# Mutating a minibinder against a Pseudomonas GNAT family N-acetyltransferase

Target, a GNAT family N-acetyltransferase from Pseudomonas: MHVEHKLIIRPARETDSPAIAALIDSLVPHILAAPDAPAAEAFMASISPGAIAGYIRNPDYRYLLGFIGETLVGAAAIRDDSHLYHLFVDAQFQRRGIATALWAQLRDTAIAAGNTGAFTVNSSINAIAAYSRLGFVAMGDVQHKNGLQFQPMRLATER

Starting minibinder: MSINPFEDLKKEIIENVEADIRYYGEKGTLSEEEKEEFYKKYERLFKLHGIDVEILKKIWDKYFP

Every structure and outcome here came from computation, and none was measured.

## p.Asn16His and p.His49Phe

The mutant carrying p.Asn16His in helix 1 and p.His49Phe in helix 2 scored above the starting design and became the best design so far. His16 lay against the target's Ala45, Ser46 and Ala51, as asparagine had. His49 had only grazed target Ala42, whereas Phe49 covered both Ala42 and Pro38. A hydrophobic ring plausibly suited these nonpolar residues, although either mutation could have contributed.

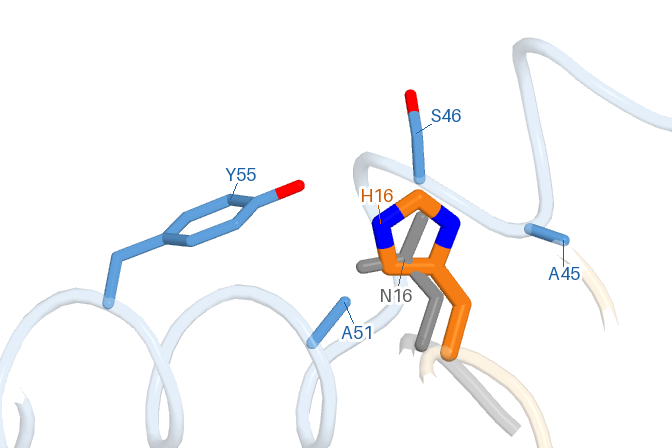
p.Asn16His near target Ala45, Ser46, Ala51 and Tyr55, with the old side chain gray, the new one orange and target residues blue. Throughout, dashed lines are the polar contacts of just the one model drawn; some don't hold up in repeat predictions, and the text doesn't count them.

## p.Phe6Tyr and p.Asp20Gly

Combining p.Phe6Tyr in the N-terminal loop with p.Asp20Gly in helix 1 gave a score far below the best design so far. The mutant could not be placed confidently on the target. Phe6 had rested on target Ala42 and Leu148, while Asp20 had hydrogen-bonded to target Ser48 and the Gly50 backbone. Glycine could not supply those side-chain bonds, and tyrosine added a hydroxyl to a nonpolar contact.

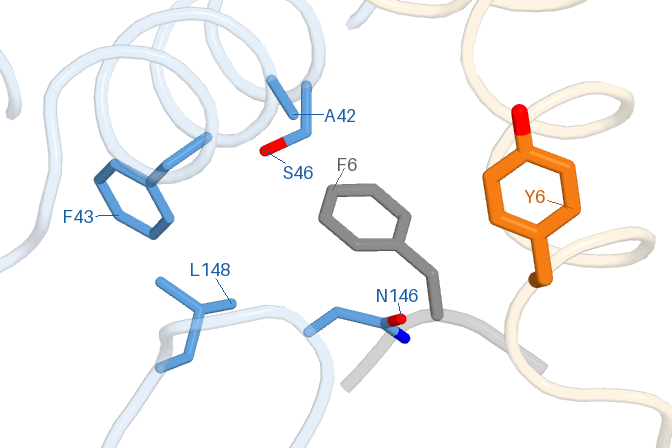
p.Phe6Tyr overlaid on the earlier pose, near target Ala42, Phe43 and Leu148.

## p.Ile13Tyr and p.Phe49Met

With p.Ile13Tyr in helix 1 and p.Phe49Met in helix 2, the score fell far below the best design so far. No reliable binding mode emerged. Both original residues had touched target Ala42, and Phe49 had also covered Pro38. Tyrosine may have crowded this spot, or flexible methionine may have been a poor substitute for a flat ring.

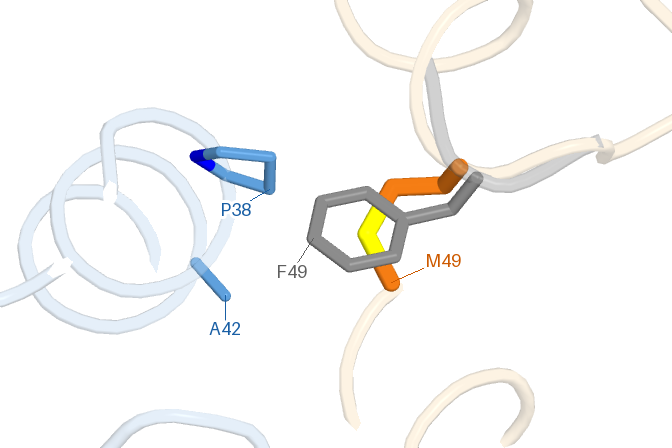
p.Phe49Met overlaid on the earlier pose, beside target Pro38 and Ala42.

## p.Asp8Asn and p.Lys27Leu

The pair p.Asp8Asn, in the N-terminal loop, and p.Lys27Leu, in helix 1, scored above the best design so far, and both were kept. Neither position touched the target consistently, before or after, and binder Arg44 lost its salt bridge to target Glu41. The contacts therefore did not explain the gain.

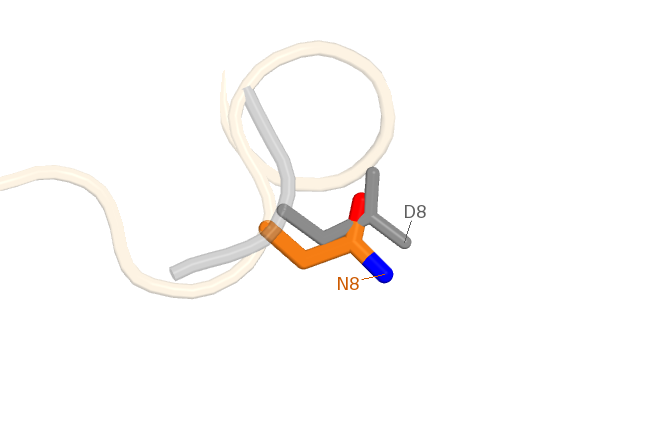
p.Asp8Asn, with no target residue near enough to draw.

## p.Ile3Thr and p.Glu7Phe

Two loop mutations, p.Ile3Thr and p.Glu7Phe, put the mutant below the best design so far. Ile3 had nestled against target Ile31, Ser124 and Leu148 and shared a backbone hydrogen bond with Asn122. The smaller, more polar Thr3 only brushed the surface, and neighboring Asn4 lost its hydrogen bonds to target His83 and Tyr85. Phe7 found no lasting partner, where glutamate had grazed target Lys145. A loosened loop may have accounted for the drop.

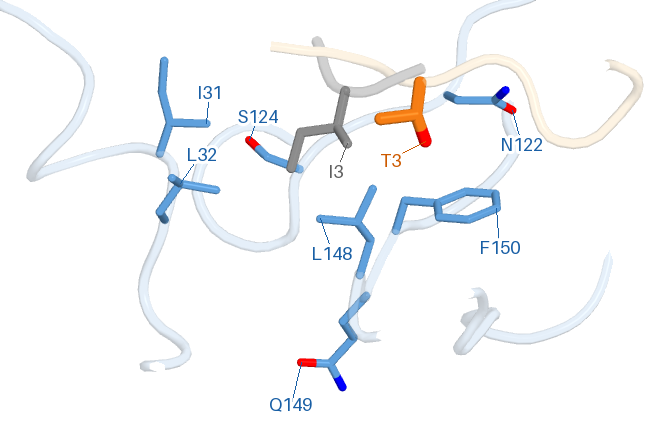
p.Ile3Thr among target Ile31, Asn122, Ser124, Leu148 and Phe150.

## p.Asp20Tyr and p.Phe49Met

This mutant paired p.Asp20Tyr in helix 1 with p.Phe49Met in helix 2 and scored far below the best design so far. Its position on the target was left uncertain. Tyrosine replaced the short carboxylate that had bonded to target Ser48 and Gly50, and methionine again replaced the ring over Pro38 and Ala42. Met49 had now appeared in two such mutants, but never alone.

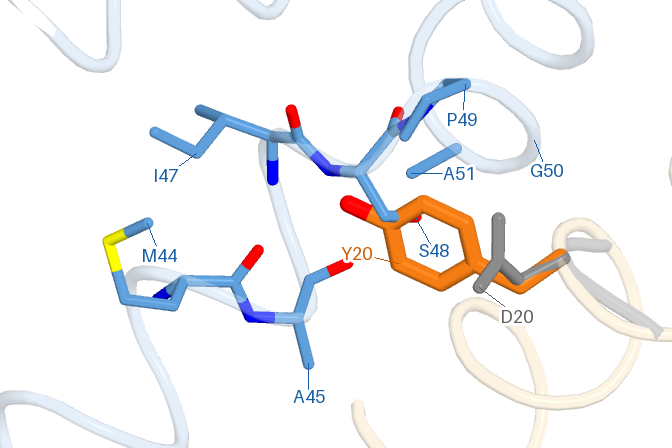
p.Asp20Tyr overlaid on the earlier pose, near target Ser48, Pro49, Gly50 and Ala51.

## p.Met1Gly and p.Ser2Pro

Changing the N-terminal tip with p.Met1Gly and p.Ser2Pro left the score about level with the best design so far, which was retained. Met1 had lain against target Ile31 and Phe88, with backbone hydrogen bonds to Leu87 and Ser124, and Ser2 had bonded to the target's Tyr85 backbone. Neither replacement kept a stable contact. The tip apparently mattered less than its many interactions suggested.

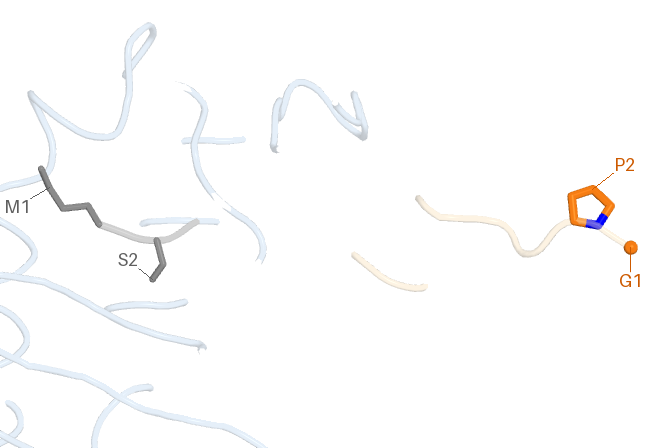
p.Met1Gly and p.Ser2Pro, with the old binder overlaid on the new pose and no target residue near enough to draw.

## p.Phe6Ser and p.His16Trp

Together, p.Phe6Ser in the loop and p.His16Trp in helix 1 scored far below the best design so far. The prediction gave no trustworthy pose. Serine removed the ring that had met target Ala42. His16, by now also hydrogen-bonded to target Tyr55, gave way to a larger side chain that may not have fitted against Ala45, Ser46 and Ala51.

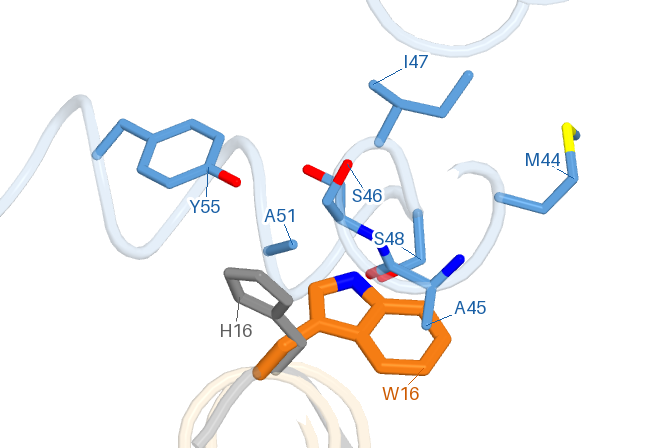
p.His16Trp overlaid on the earlier pose, near target Ala45, Ser46, Ala51 and Tyr55.

## p.Ile3Leu and p.Tyr24Leu

Introducing p.Ile3Leu in the loop and p.Tyr24Leu in helix 1 sent the score far below the best design so far. Leu3 kept the backbone bond to target Asn122 and the contact with Ser124, but traded Ile31 and Leu148 for Phe43 and Phe150. Leu24 lost tyrosine's light touch on target Pro49, and binder Tyr23 came away from target Pro18 and Ala53. These modest shifts did not clearly explain so large a drop.

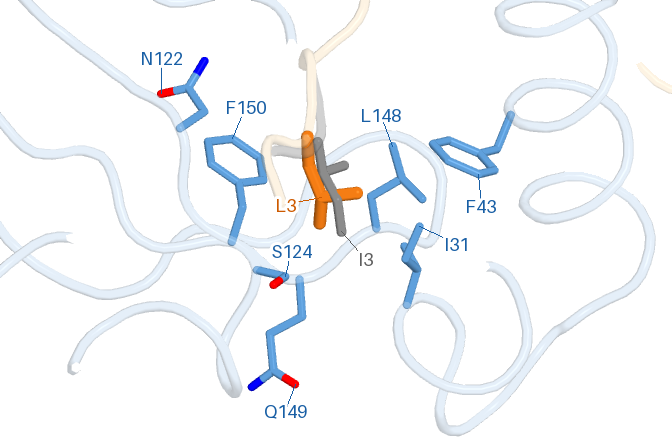
p.Ile3Leu among target Ile31, Phe43, Asn122, Ser124, Leu148 and Phe150.

## p.Ile3Gln and p.Arg22Lys

The mutant with p.Ile3Gln in the loop and p.Arg22Lys in helix 1 scored roughly even with the best design so far and was not carried forward. The pose shifted, Gln3 held none of isoleucine's contacts, and binder Met1 lost its backbone bonds. Lys22 still placed a positive charge near target Arg57, while binder Arg44 regained its salt bridge to Glu41. Ile3 thus seemed dispensable here, so lost packing at that position could not by itself explain the earlier drops.

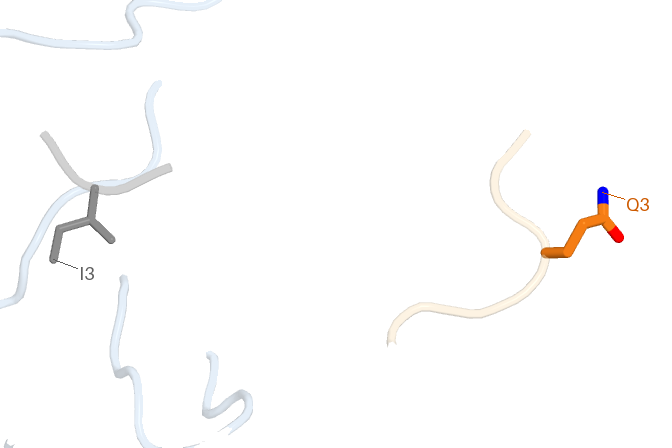
p.Ile3Gln, with the old binder overlaid on the new pose and no target residue near enough to draw.

## p.His16Leu and p.Asp20Glu

Mutating helix 1 with p.His16Leu and p.Asp20Glu produced a score far below the best design so far. No convincing complex was predicted. Leucine could not reproduce histidine's hydrogen bond to target Tyr55. Glutamate kept the negative charge, but its extra methylene may have carried the carboxylate past target Ser48 and the Gly50 backbone.

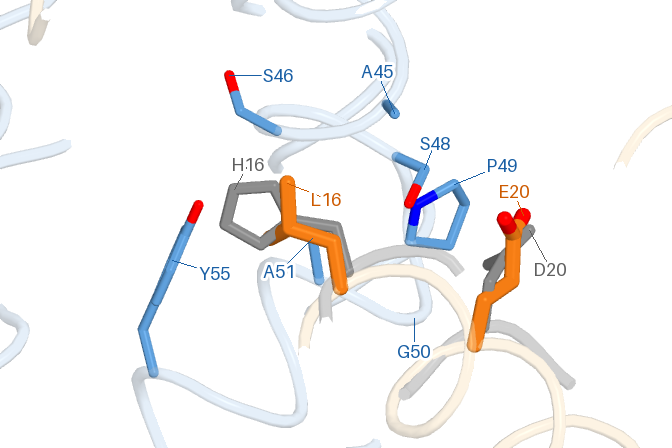
p.His16Leu and p.Asp20Glu, near target Ser46, Ser48, Gly50, Ala51 and Tyr55.

## p.Leu9Ile and p.Glu26Lys

The helix 1 pair p.Leu9Ile and p.Glu26Lys scored above the best design so far and took its place. Ile9 touched target Asn146 just as leucine had, and position 26 stayed clear of the target. Elsewhere, binder Tyr24 settled onto target Pro49, and binder Arg44 formed its salt bridge with Glu41, while binder Leu48 left that glutamate. The benefit may have been indirect, and it could not be assigned to either mutation.

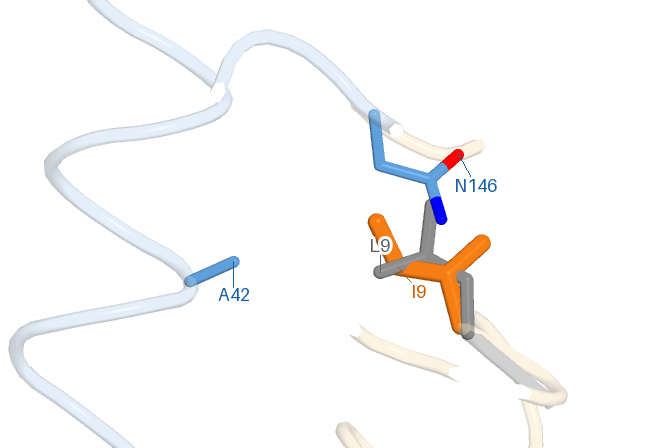
p.Leu9Ile beside target Ala42 and Asn146.

## p.Asn4Asp and p.Pro5Val

With p.Asn4Asp and p.Pro5Val side by side in the loop, the mutant scored far below the best design so far. Asp4 lost asparagine's hydrogen bond to the target's Tyr85 backbone, but kept the one to His83 and added another to Asn122, plus a salt bridge to Arg79. Pro5 had fitted against target Asn122, Lys145 and Phe150, whereas Val5 merely skimmed Leu148. Losing proline's packing and rigidity may have outweighed the new polar contacts.

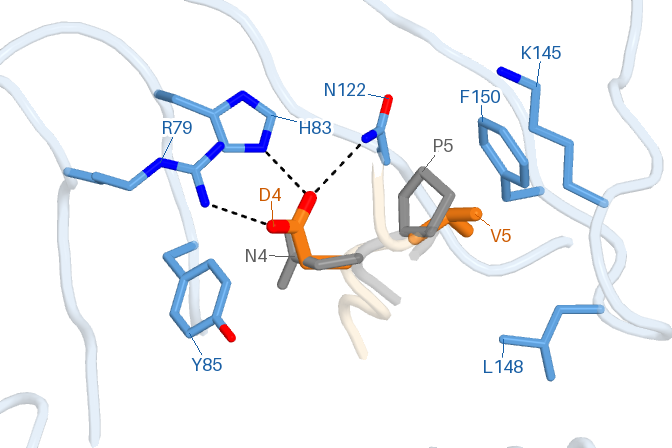
p.Asn4Asp and p.Pro5Val, near target Arg79, His83, Tyr85, Asn122, Lys145 and Phe150.

## p.Phe6Gly and p.Arg22Phe

Pairing p.Phe6Gly in the loop with p.Arg22Phe in helix 1 yielded a score below the best design so far. Gly6 retained a backbone hydrogen bond to target Asn146 but lost the ring's packing against Ala42, Asn146 and Leu148. Phe22 lay against target Arg57, removing a like-charge pairing. Any benefit there apparently failed to offset the lost ring at position 6.

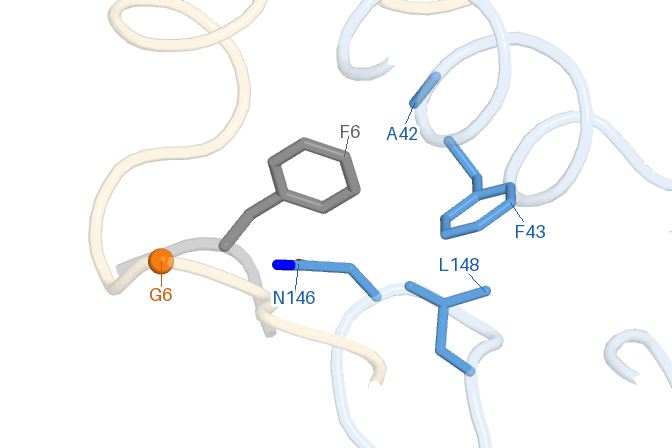
p.Phe6Gly near target Ala42, Phe43, Asn146 and Leu148.

## p.Phe6Leu and p.Phe49Asp

Replacing two rings, with p.Phe6Leu in the loop and p.Phe49Asp in helix 2, left the mutant scoring far below the best design so far. Leu6 kept target Ala42 and the backbone bond to Asn146 but no longer reached Leu148. Asp49 lost hold of target Pro38 and Ala42, a nonpolar patch poorly suited to a carboxylate. Since even glycine at position 6 had accompanied a smaller drop, Asp49 was the likelier cause, though the partner mutations differed.

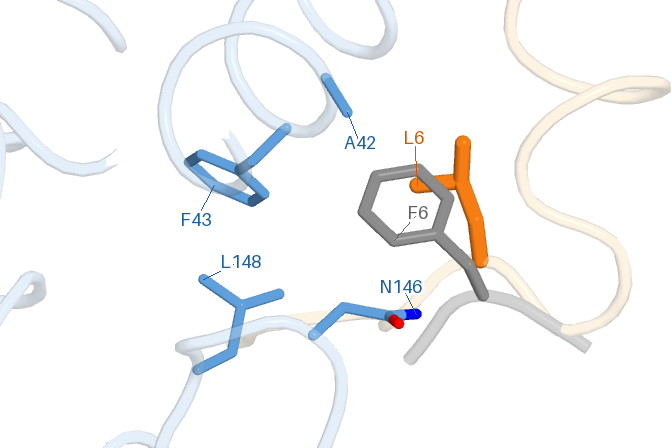
p.Phe6Leu near target Ala42, Phe43, Asn146 and Leu148.

## p.His16Ser and p.Asp20Gln

The combination of p.His16Ser and p.Asp20Gln in helix 1 scored far below the best design so far. It had no dependable placement on the target. Serine was probably too small to cover target Ala45, Ser46 and Ala51 as histidine had. Glutamine was longer than aspartate and lacked the charge that could favor a bond to the target's Gly50 backbone.

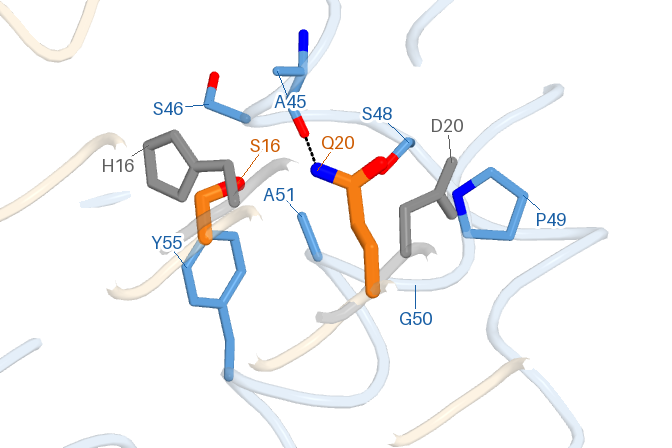
p.His16Ser and p.Asp20Gln, near target Ala45, Ser46, Ser48, Gly50, Ala51 and Tyr55.

## The final design and what the predictions favored

The best design overall carried p.Asp8Asn, p.Leu9Ile, p.Asn16His, p.Glu26Lys, p.Lys27Leu and p.His49Phe. It scored far above the start, with a confidently predicted interface.

Final sequence: MSINPFENIKKEIIEHVEADIRYYGKLGTLSEEEKEEFYKKYERLFKLFGIDVEILKKIWDKYFP

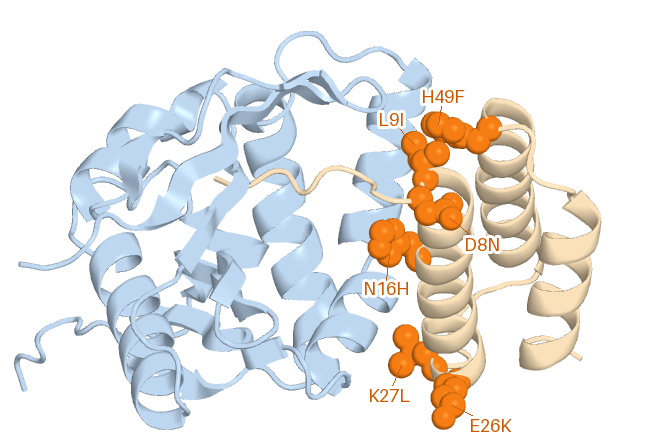
The final complex, with the target pale blue, the binder pale orange and side chains that differ from the start as orange spheres.

The predictions favored a short, acidic side chain at binder position 20, facing target Ser48 and Gly50, and a medium-sized polar one at 16, against Ala45, Ser46 and Ala51. Every mutant that replaced Asp20 or His16 lost its confident pose, although each carried two mutations.

Around target Ala42, they favored hydrophobic coverage from Ile13, Phe6 and Phe49, with the rings extending to Leu148 and Pro38, respectively. In the binder's loop, Asn4 and Pro5 were preferred against the strands bearing target His83, Tyr85, Asn122 and Phe150. Binder Tyr23 and Tyr24 covered target Pro49.

The first two binder residues were more forgiving, and position 3 gave mixed results. The changes to avoid, on these predictions, were resizing Asp20, giving up either phenylalanine ring, placing a negative charge at 49, and trading Pro5's fit for extra polar contacts nearby.